# Fitting an antibody to a charged helical surface

How does a binder grip a surface crowded with lysines and carboxylates? Water already solvates these groups well, so burying them costs energy unless the binder supplies suitable partners. That is the problem posed by this mostly helical site on an archaeal Cdc6 AAA+ ATPase-type lid domain-containing protein.

Target sequence: MSILGLFQTNGIYLERFSKNQIFDILKFRAERGLRKNVITDKIIEEIAEIAFTVGDIRYGINLLWKSAKISESKELSYISSECIKEADGKIINSKIQEY

Starting antibody Fv: VH: EVQLQESGPSLVKPSQTLSLTCSVTGDPEKAGSVSWIRKFPGNKLEYMGYISFRGSTDYHPSLKSRISITRDTSKNQHYLQLSSVTTEDTATYYCANFPLAYWGEGTLVTVSA VL: DIVLTQSPATLSVTPGDSVSLSCRASQSVSVNLHWYQQKSHESPRLLIKYASQSLSGIPSRFSGSGSGTDFTLSINSVETEDFGMYFCQQDLLDPLTFGGGTKLEIK

Modelled complex:
């Protein structure tokens, strides 16, 4: 089941989430999907900033996942800001390639 | 749309604290997190630091001992304080949102006796 | 700190020319390199994000390419309003840093 599907229903338009709402959603997902002490609130704030700018909470959840994968591939014990920024760049570039 | 505007004194004496305000209007959610950047004479830009929409700060390492970035969310204002200034702190100071897409007009601050 | 070296420092051109501006990073910044324009008495304006990502409201004559350490901003058929300073900026590794700039001026 996709994390992104939990708050969507047919025929209902979701209002734009505030940055704090996005933070709370991302923190909840991180606590369920990541090992303890892998991510700090400061890093979750960064993801929330990006997701808010895009206007899509699903982008934020995808970014959380991809940054965790990058951290793992670099053999880091936690998710750094570098991981977030690298993941964001890769997502944006893959959308360009689809065209 | 969001607008950012810097304000504060244009002249500061050496050893004093430089204090600037960034006022955010329009859509303050787009600039709830604010960065401070300065441009030295000669067109050199330096990223100074940032405060998040939750109040977390991150400062340039060379400035950590003398910089403070704070906010008043009820006024949609963010504040820069830089202590113990010297003439080398003379620059145009900008506030910008994360991710540096919307910038203020900038304010020139001269540090001179 | 990551040093971004821009070249040339000054580029003199006639409107209609096509030009390329270089930004070289002291170590890899992946695609996390952004380009800004700053005209006299104006604030920096974001032109290109993530090396090559176009932005709404930016003329299509601006394009970016590169990854890693070597990046290029291209202006196809320079217009008179394009003269000014151009800066690259990386945000992969802290602290965020800017290049020294390239001045695009009329020949």
């Amino acid at each position: 089941m996709s994390i992104l599907g939990l708050f969507q229903t047919n025929g209902i338009y979701l209002e734009r989430f505030s940055k704090n709402q996005i933070f709370d959603i991302l923190k909840f997902r991180a606590e369920r999907g990541l090992r303890k002490n892998v991510i700090t609130d400061k890093i979750i704030e960064e993801i929330a900033e990006i997701a808010f700018t895009v206007g899509d909470i699903r982008y934020g959840i995808n970014l959380l996942w991809k940054s965790a994968k990058i951290s793992e591939s670099k053999e880091l014990s936690y998710i750094s800001s570098e991981c977030i920024k690298e993941a964001d760049g890769k997502i944006i570039n893959s959308k360009i390639q689809e065209y | 749309e969001v607008q950012l505007q810097e304000s504060g004194p244009s002249l500061v004496k050496p050893s004093q604290t430089l204090s600037l305000t960034c006022s955010v209007t329009g859509d303050p959610e787009k600039a709830g997190s604010v960065s401070w950047i300065r441009k030295f004479p000669g067109n050199k830009l330096e990223y100074m630091g940032y405060i998040s929409f939750r109040g977390s700060t991150d400062y340039h390492p060379s400035l950590k001992s003398r910089i403070s970035i704070t906010r008043d969310t009820s006024k949609n204002q963010h504040y820069l304080q830089l202590s113990s200034v010297t003439t080398e702190d003379t620059a145009t100071y900008y506030c910008a949102n994360f991710p540096l897409a919307y910038w203020g007009e900038g304010t020139l601050v001269t540090v001179s006796a | 700190d990551i040093v971004l070296t821009q070249s040339p420092a000054t580029l003199s051109v006639t409107p209609g020319d096509s030009v390329s501006l270089s930004c070289r990073a002291s170590q890899s910044v992946s695609v996390n390199l952004h380009w800004y324009q700053q005209k006299s008495h104006e604030s920096p304006r974001l032109l290109i994000k993530y090396a090559s990502q176009s932005l709404s409201g930016i003329p299509s004559r601006f394009s970016g390419s590169g990854s890693g350490t070597d990046f290029t901003l291209s202006i196809n058929s320079v217009e008179t309003e394009d003269f000014g300073m151009y800066f690259c900026q990386q945000d992969l590794l802290d602290p965020l840093t800017f290049g020294g700039g390239t001045k695009l001026e009329i020949k």

All structures and binding outcomes here come from computational prediction, and none is measured. The prefixes H: and L: mark the antibody's heavy and light chains, each numbered sequentially, while unprefixed residues belong to the target. Each design is built on and compared with the reference, the best design so far.

Initially, the heavy chain faces K19, F23, E45 and E49, and the light chain lies along the stretch from E82 to I96.

## H:G32→A and H:F53→G

Problem: What follows from adding a methyl group in CDR-H1 while removing a ring from CDR-H2?

Solution: The pair is predicted to impair binding severely. In the reference, H:G32 only grazes K19, whereas H:F53 rests against K19, N20, F23, E45 and A48. The new design has no reliable placement on the target. Losing the ring's broad contact is a plausible cause, although the alanine may contribute.

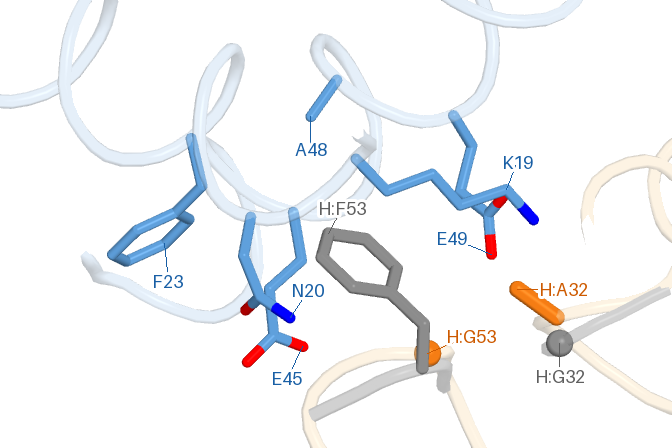
H:F53→G and H:G32→A are overlaid on the reference pose near K19, F23 and E45, with old side chains gray, new ones orange and target residues blue. In every panel, a dashed line is a polar contact in that particular model; the discussion ignores those that don't recur across predictions.

## H:R54→K and L:D94→S

Problem: Suppose lysine replaces arginine in CDR-H2, and serine replaces aspartate in CDR-L3. How does binding respond?

Solution: The modelled interaction gets much weaker. H:R54 originally hydrogen-bonds to N20, leans on F23 and forms a salt bridge with E45, while L:D94 pairs with K85. No dependable complex emerges afterward. Lysine keeps the charge but lacks arginine's flat, branched set of donors, and serine cannot form a salt bridge. Either loss could matter.

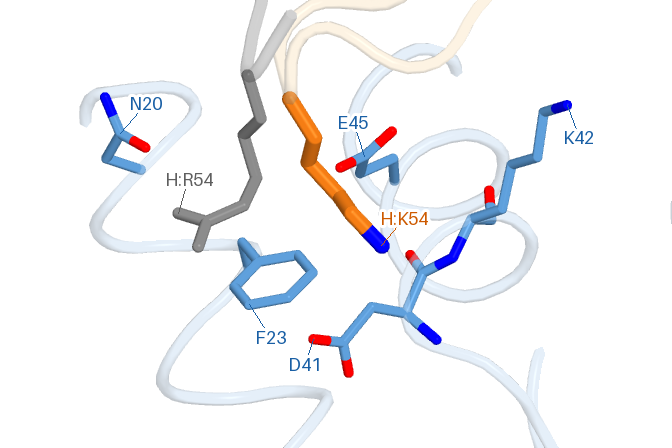
H:R54→K is superimposed on the reference pose beside N20, F23, D41 and E45.

## H:R54→Y and L:S52→G

Problem: What if that arginine becomes tyrosine, with a glycine introduced in CDR-L2?

Solution: This is expected to reduce affinity sharply, and the binding geometry becomes uncertain. Tyrosine could in principle lie against F23, but it offers E45 no positive charge. L:S52 only brushes N93 and I96, so suspicion falls mainly on the heavy-chain substitution.

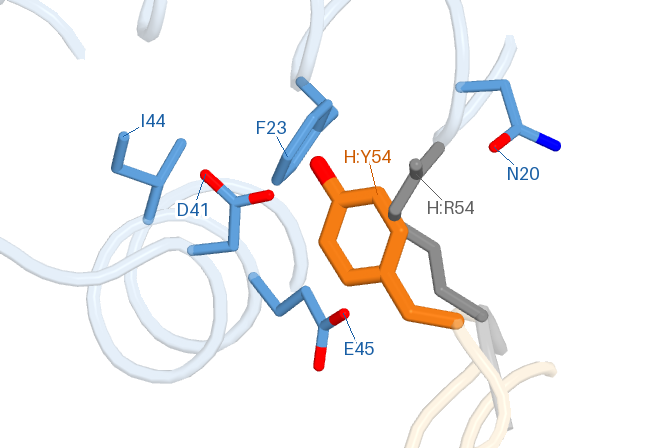
H:R54→Y appears on the reference pose among N20, F23, I44 and E45.

## H:S56→T and L:N32→Q

Problem: Polar residues in CDR-H2 and CDR-L1 each gain a carbon. Does it matter?

Solution: Together they are predicted to improve binding, and this design becomes the reference. H:T56 keeps serine's hydrogen bond to E45 and adds packing against K42. L:Q32 likewise keeps the hydrogen bond to the K85 backbone and now nestles against that residue, although L:L92 loses contact with E86. Extra packing with polar bonds preserved may explain the gain, but neither substitution can claim it alone.

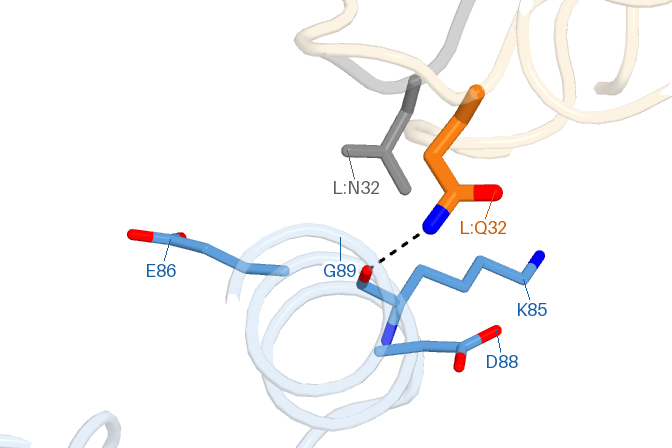
L:N32→Q is shown with K85, E86, D88 and G89.

## H:F53→M and L:L96→I

Problem: How does methionine fare in place of the CDR-H2 ring, alongside an isoleucine in CDR-L3?

Solution: The combination is predicted to be very harmful. H:F53, which now also touches E49, presents a rigid, flat face that flexible methionine may be unable to reproduce. L:L96 has only a glancing contact with K85, making it the less likely cause. The new side chains cannot be placed with confidence.

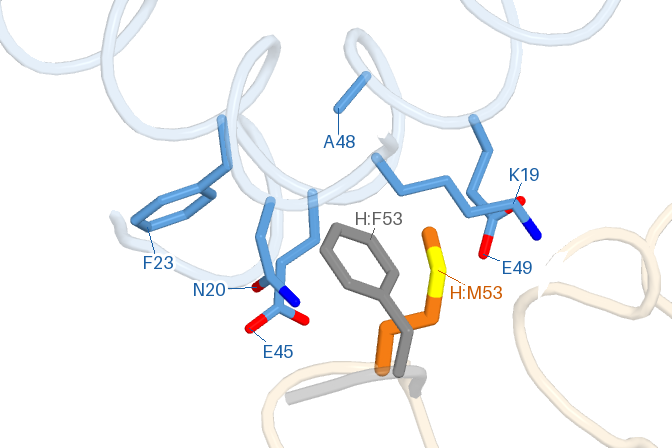
H:F53→M is laid onto the reference pose near K19, F23, A48 and E49.

## H:F53→V and L:V31→S

Problem: And what of valine at that position, paired with serine in CDR-L1?

Solution: These substitutions are expected to reduce affinity greatly, leaving no convincing bound arrangement. Valine is hydrophobic but probably too short to span the patch under H:F53. Meanwhile, a small polar group replaces L:V31, which sits against G89 and I92, so both chains may lose packing.

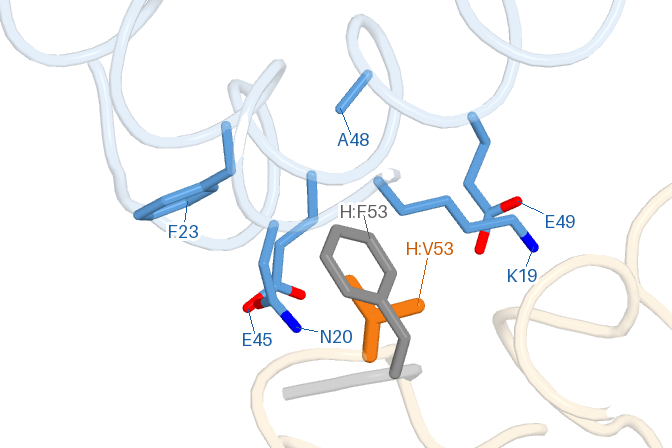
H:F53→V is drawn on the reference pose with N20, F23, E45 and A48.

## H:G32→S

Problem: What does a small hydroxyl-bearing side chain do at this CDR-H1 glycine?

Solution: The modelled interaction gets stronger, and H:S32 joins the reference. Where glycine scarcely reaches K19, serine hydrogen-bonds to it, a likely source of the benefit. Contacts also shift elsewhere: H:R54 gains a salt bridge with D41 and gives up its hydrogen bond to N20, while L:D94 loses its pairing with K85.

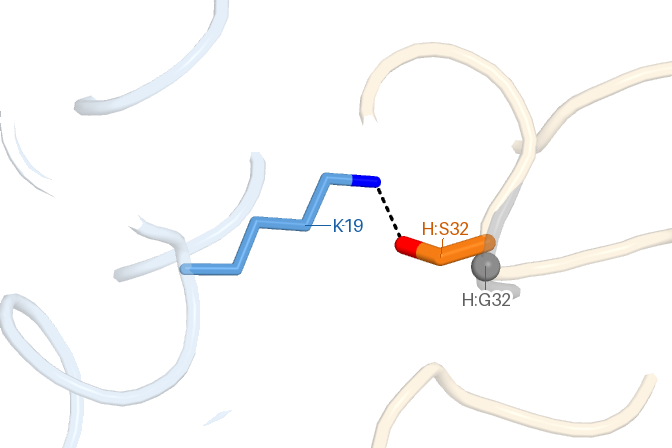
H:G32→S is shown beside K19.

## H:D58→E and L:L93→R

Problem: An acid in CDR-H2 lengthens, and a CDR-L3 leucine becomes arginine. What is the net effect?

Solution: Predicted binding is essentially unchanged, so the reference stands. H:E58 still touches K42 but loses aspartate's salt bridge to it. L:R93 turns leucine's packing against E82 into a salt bridge. The gain and loss may cancel, or both may be small.

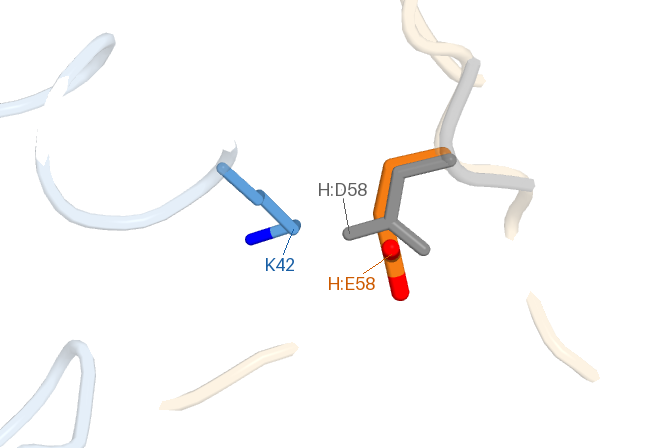
H:D58→E is shown next to K42.

## L:S54→R

Problem: What comes of adding a positive charge to CDR-L2?

Solution: The substitution is predicted to be harmless, but brings no advantage and is not kept. Neither serine nor arginine makes a lasting contact with the target here, so the charge presumably remains in solvent.

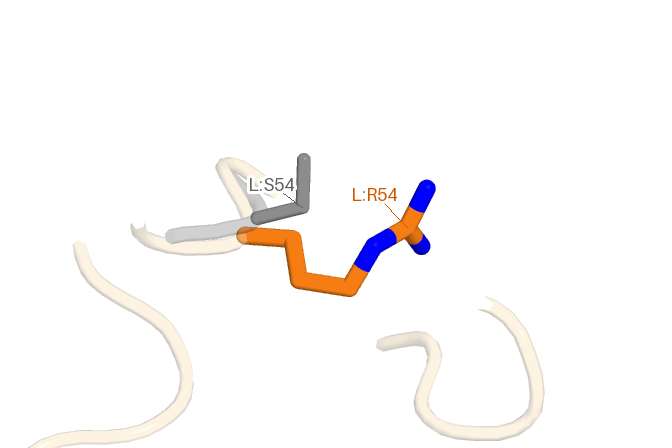
L:S54→R is shown with no target residue near enough to draw.

## L:Y50→G

Problem: What happens when a CDR-L2 tyrosine loses its whole side chain?

Solution: Expected affinity stays about the same, and the reference retains tyrosine. L:Y50 hydrogen-bonds to D88 and lies against I92, while glycine maintains neither contact. The contacts do not explain this tolerance, a reminder that a visible interaction need not contribute much.

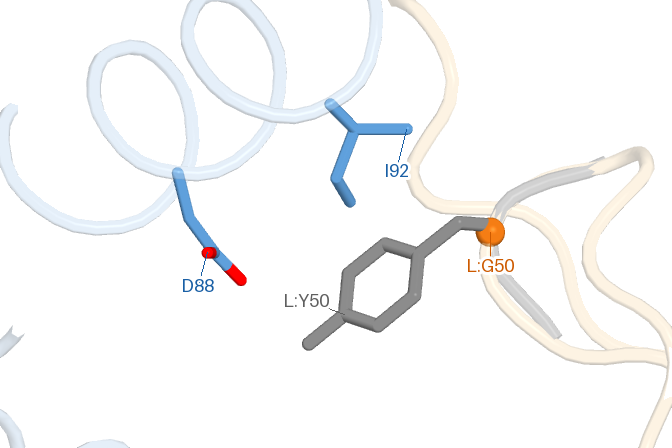
L:Y50→G is shown with D88 and I92.

## H:R54→N

Problem: How does a neutral amide compare with the CDR-H2 arginine when nothing else changes?

Solution: Asparagine is predicted to impair binding drastically. In the reference, H:R54 rests on F23 and forms salt bridges with D41 and E45; with asparagine, the antibody finds no well-defined position. This design isolates the arginine's importance, which probably comes from combining reach with positive charge.

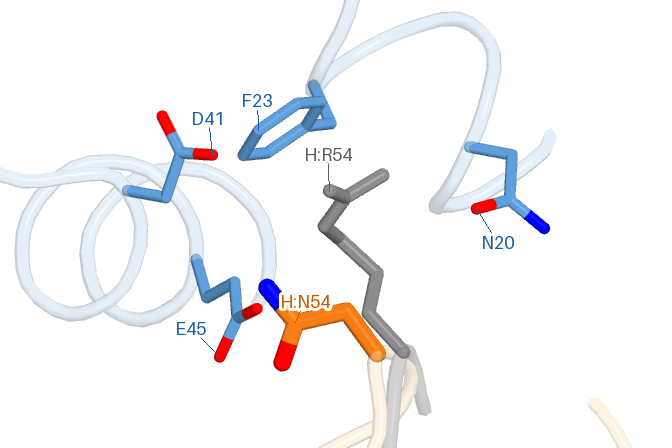
H:R54→N is overlaid on the reference pose near N20, F23, D41 and E45.

## H:D27→K and L:L93→F

Problem: Reverse a charge in CDR-H1 and add a ring in CDR-L3. What results?

Solution: The modelled interaction gets weaker. H:D27 skims R16, whereas lysine has no persistent contact. L:F93 meets E82 as leucine does, and L:Y50 gains packing against D88. However, H:E29 loses its backbone-mediated hydrogen bonds with K19. The charge reversal may unsettle CDR-H1, though the phenylalanine cannot be cleared.

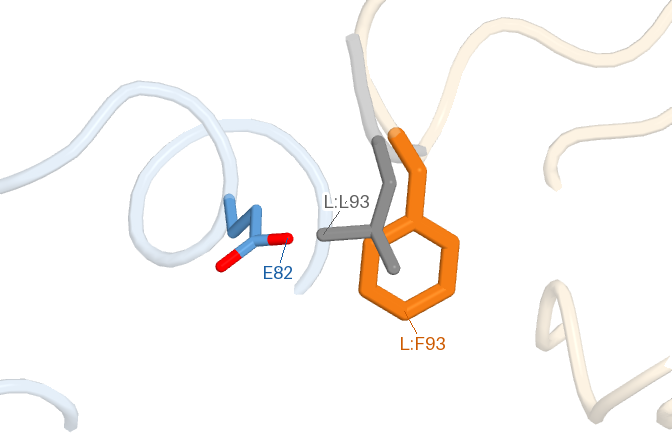
L:L93→F is shown beside E82.

## H:E29→N and L:D94→W

Problem: What if acids in CDR-H1 and CDR-L3 give way to an amide and an indole?

Solution: This pair is predicted to be highly harmful, with no trustworthy docking geometry. H:E29 lies against K19 and F52 and hydrogen-bonds with K19 through each residue's backbone. The shorter asparagine may not sustain that arrangement. L:D94 has no stable target contact by now, but bulky tryptophan could disturb its loop.

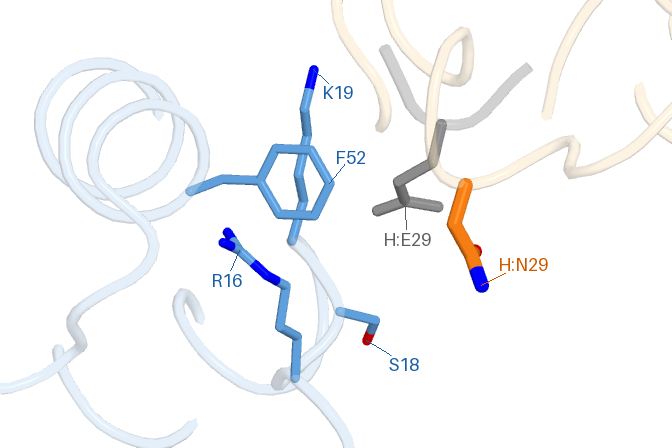
H:E29→N is shown with R16, S18, K19 and F52.

## H:R54→P and L:L96→K

Problem: How does the interface respond to proline in CDR-H2 and lysine in CDR-L3?

Solution: The modelled interaction becomes far weaker, and no clear binding mode remains. Proline cannot reproduce arginine's salt bridges to D41 and E45, and it constrains the backbone. L:L96 does not consistently touch the target, although a charge there could upset the antibody's own packing.

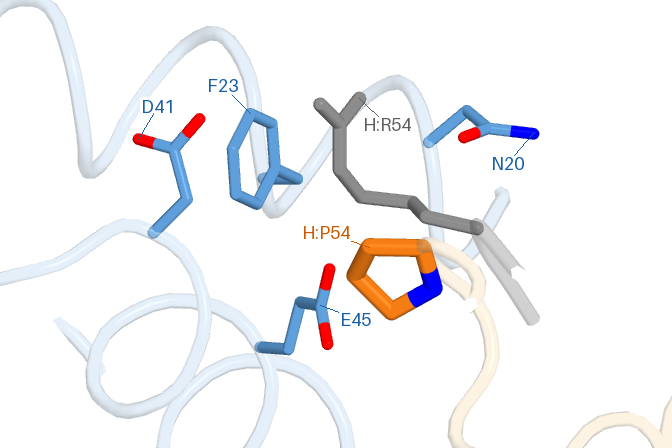
H:R54→P is superimposed on the reference pose beside F23, D41 and E45.

## H:S32→D and H:T56→S

Problem: CDR-H1 gains a carboxylate while CDR-H2 returns to serine. Where does the balance fall?

Solution: The substitutions are expected to reduce affinity. H:D32 replaces serine's hydrogen bond to K19 with packing and a salt bridge, but also approaches the negatively charged E49. H:S56 preserves threonine's contacts with K42 and E45. Repulsion from E49 may therefore outweigh the new ion pair, though the missing methyl group could also count.

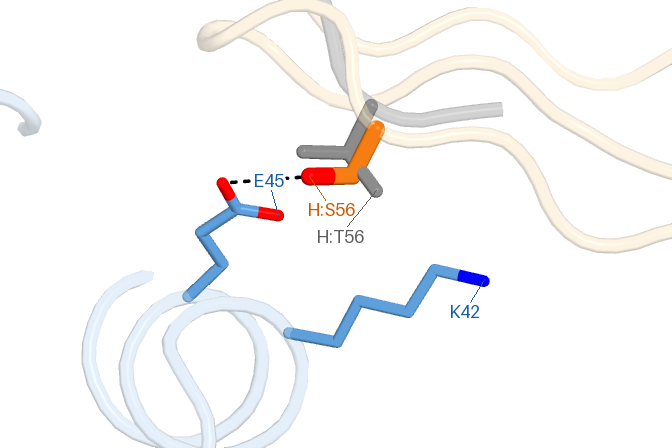
H:T56→S is shown with K42 and E45.

## H:S33→G and L:L96→V

Problem: What is the effect of trimming side chains in CDR-H1 and CDR-L3?

Solution: The trimming is predicted to impair binding. H:S33 hydrogen-bonds to E49, whereas glycine merely brushes E49 and K19. Neither L:L96 nor L:V96 engages the target steadily, so depriving the carboxylate of its hydroxyl partner is the likelier explanation.

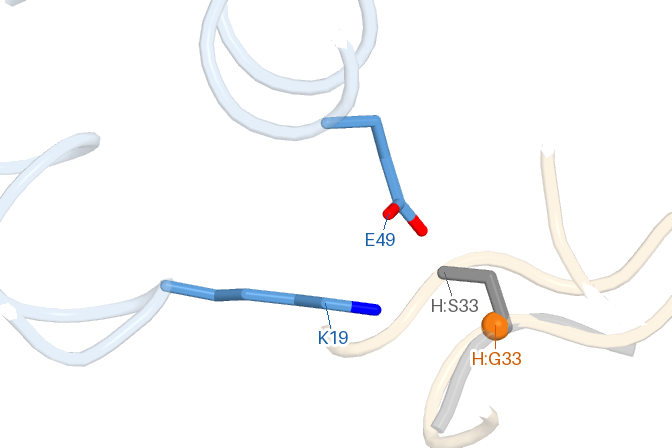
H:S33→G is shown near K19 and E49.

## H:F98→R and L:L92→F

Problem: CDR-H3 trades a ring for arginine as CDR-L3 acquires a ring. What changes?

Solution: The pair is expected to enhance affinity and enters the reference. H:R98 lies against E49 and L:F92 against K85, just as their predecessors do, while H:F53 loses contact with E49. These contacts leave the gain unexplained. Arginine may suit the acidic surroundings, though no salt bridge appears, and phenylalanine may cover lysine's hydrocarbon stem better.

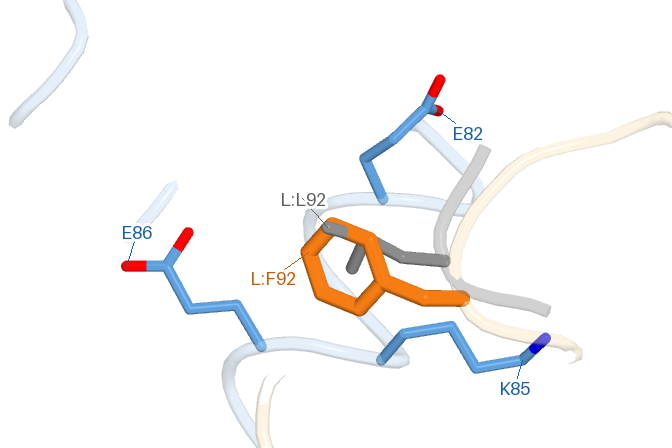
L:L92→F is shown with E82, K85 and E86.

## H:F53→P

Problem: What happens when proline's ring replaces the aromatic ring in CDR-H2?

Solution: On its own, this substitution is predicted to be severely harmful. H:F53 spans K19, N20, F23, E45 and A48, and the proline design has no credible bound orientation. Proline probably covers too little of this patch and may also distort the loop.

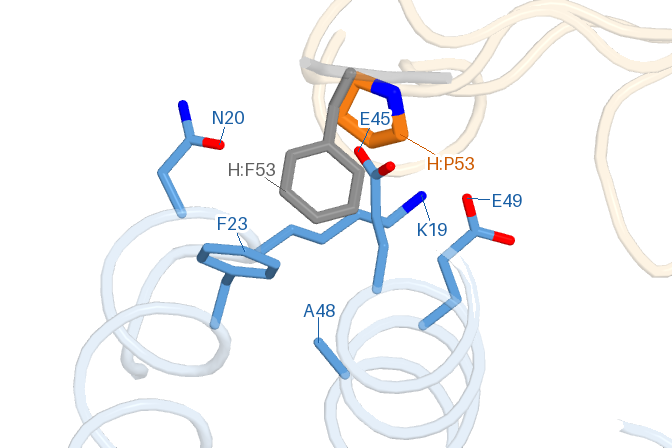
H:F53→P is laid onto the reference pose among K19, N20, F23, E45 and A48.

## What this target wants

The best design carries H:G32→S, H:S56→T, H:F98→R, L:N32→Q and L:L92→F. Together they are predicted to improve binding greatly over the start, with a confidently modelled interface.

Final sequence: VH: EVQLQESGPSLVKPSQTLSLTCSVTGDPEKASSVSWIRKFPGNKLEYMGYISFRGTTDYHPSLKSRISITRDTSKNQHYLQLSSVTTEDTATYYCANRPLAYWGEGTLVTVSA VL: DIVLTQSPATLSVTPGDSVSLSCRASQSVSVQLHWYQQKSHESPRLLIKYASQSLSGIPSRFSGSGSGTDFTLSINSVETEDFGMYFCQQDFLDPLTFGGGTKLEIK

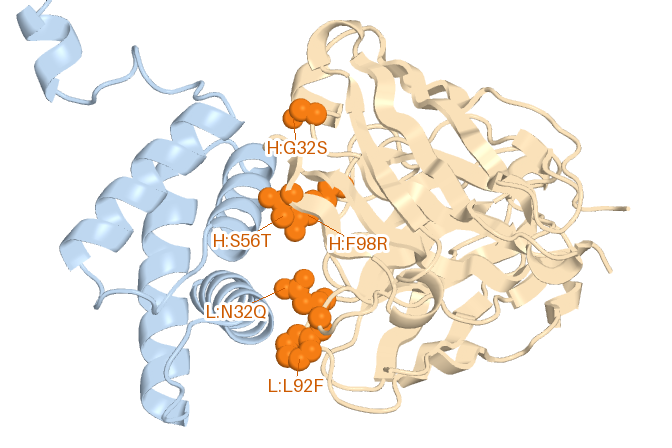
The final complex shows the target in pale blue and the antibody in pale orange, with substituted side chains as orange spheres.

Above all, the predictions favor a CDR-H2 with the broad aromatic face of H:F53 against F23 and A48, and the long, positive H:R54 reaching D41 and E45. Every design that replaces either is predicted to bind far more weakly. Around them, the favored pattern is small hydroxyl groups meeting charges: H:S32 with K19, H:S33 with E49, and H:S52 and H:T56 with E45. H:E29 also appears worth preserving against K19 and F52.

On the evidence of paired substitutions, the predictions also favor arginine at H:98 near E49, and glutamine at L:32 and phenylalanine at L:92 against K85. Positions L:50 and L:54 seem more permissive. What they discourage is shrinking the CDR-H2 anchors or exchanging them for loosely similar residues, stripping hydrogen bonds from CDR-H1, and offering K19 an acid that also sits beside E49.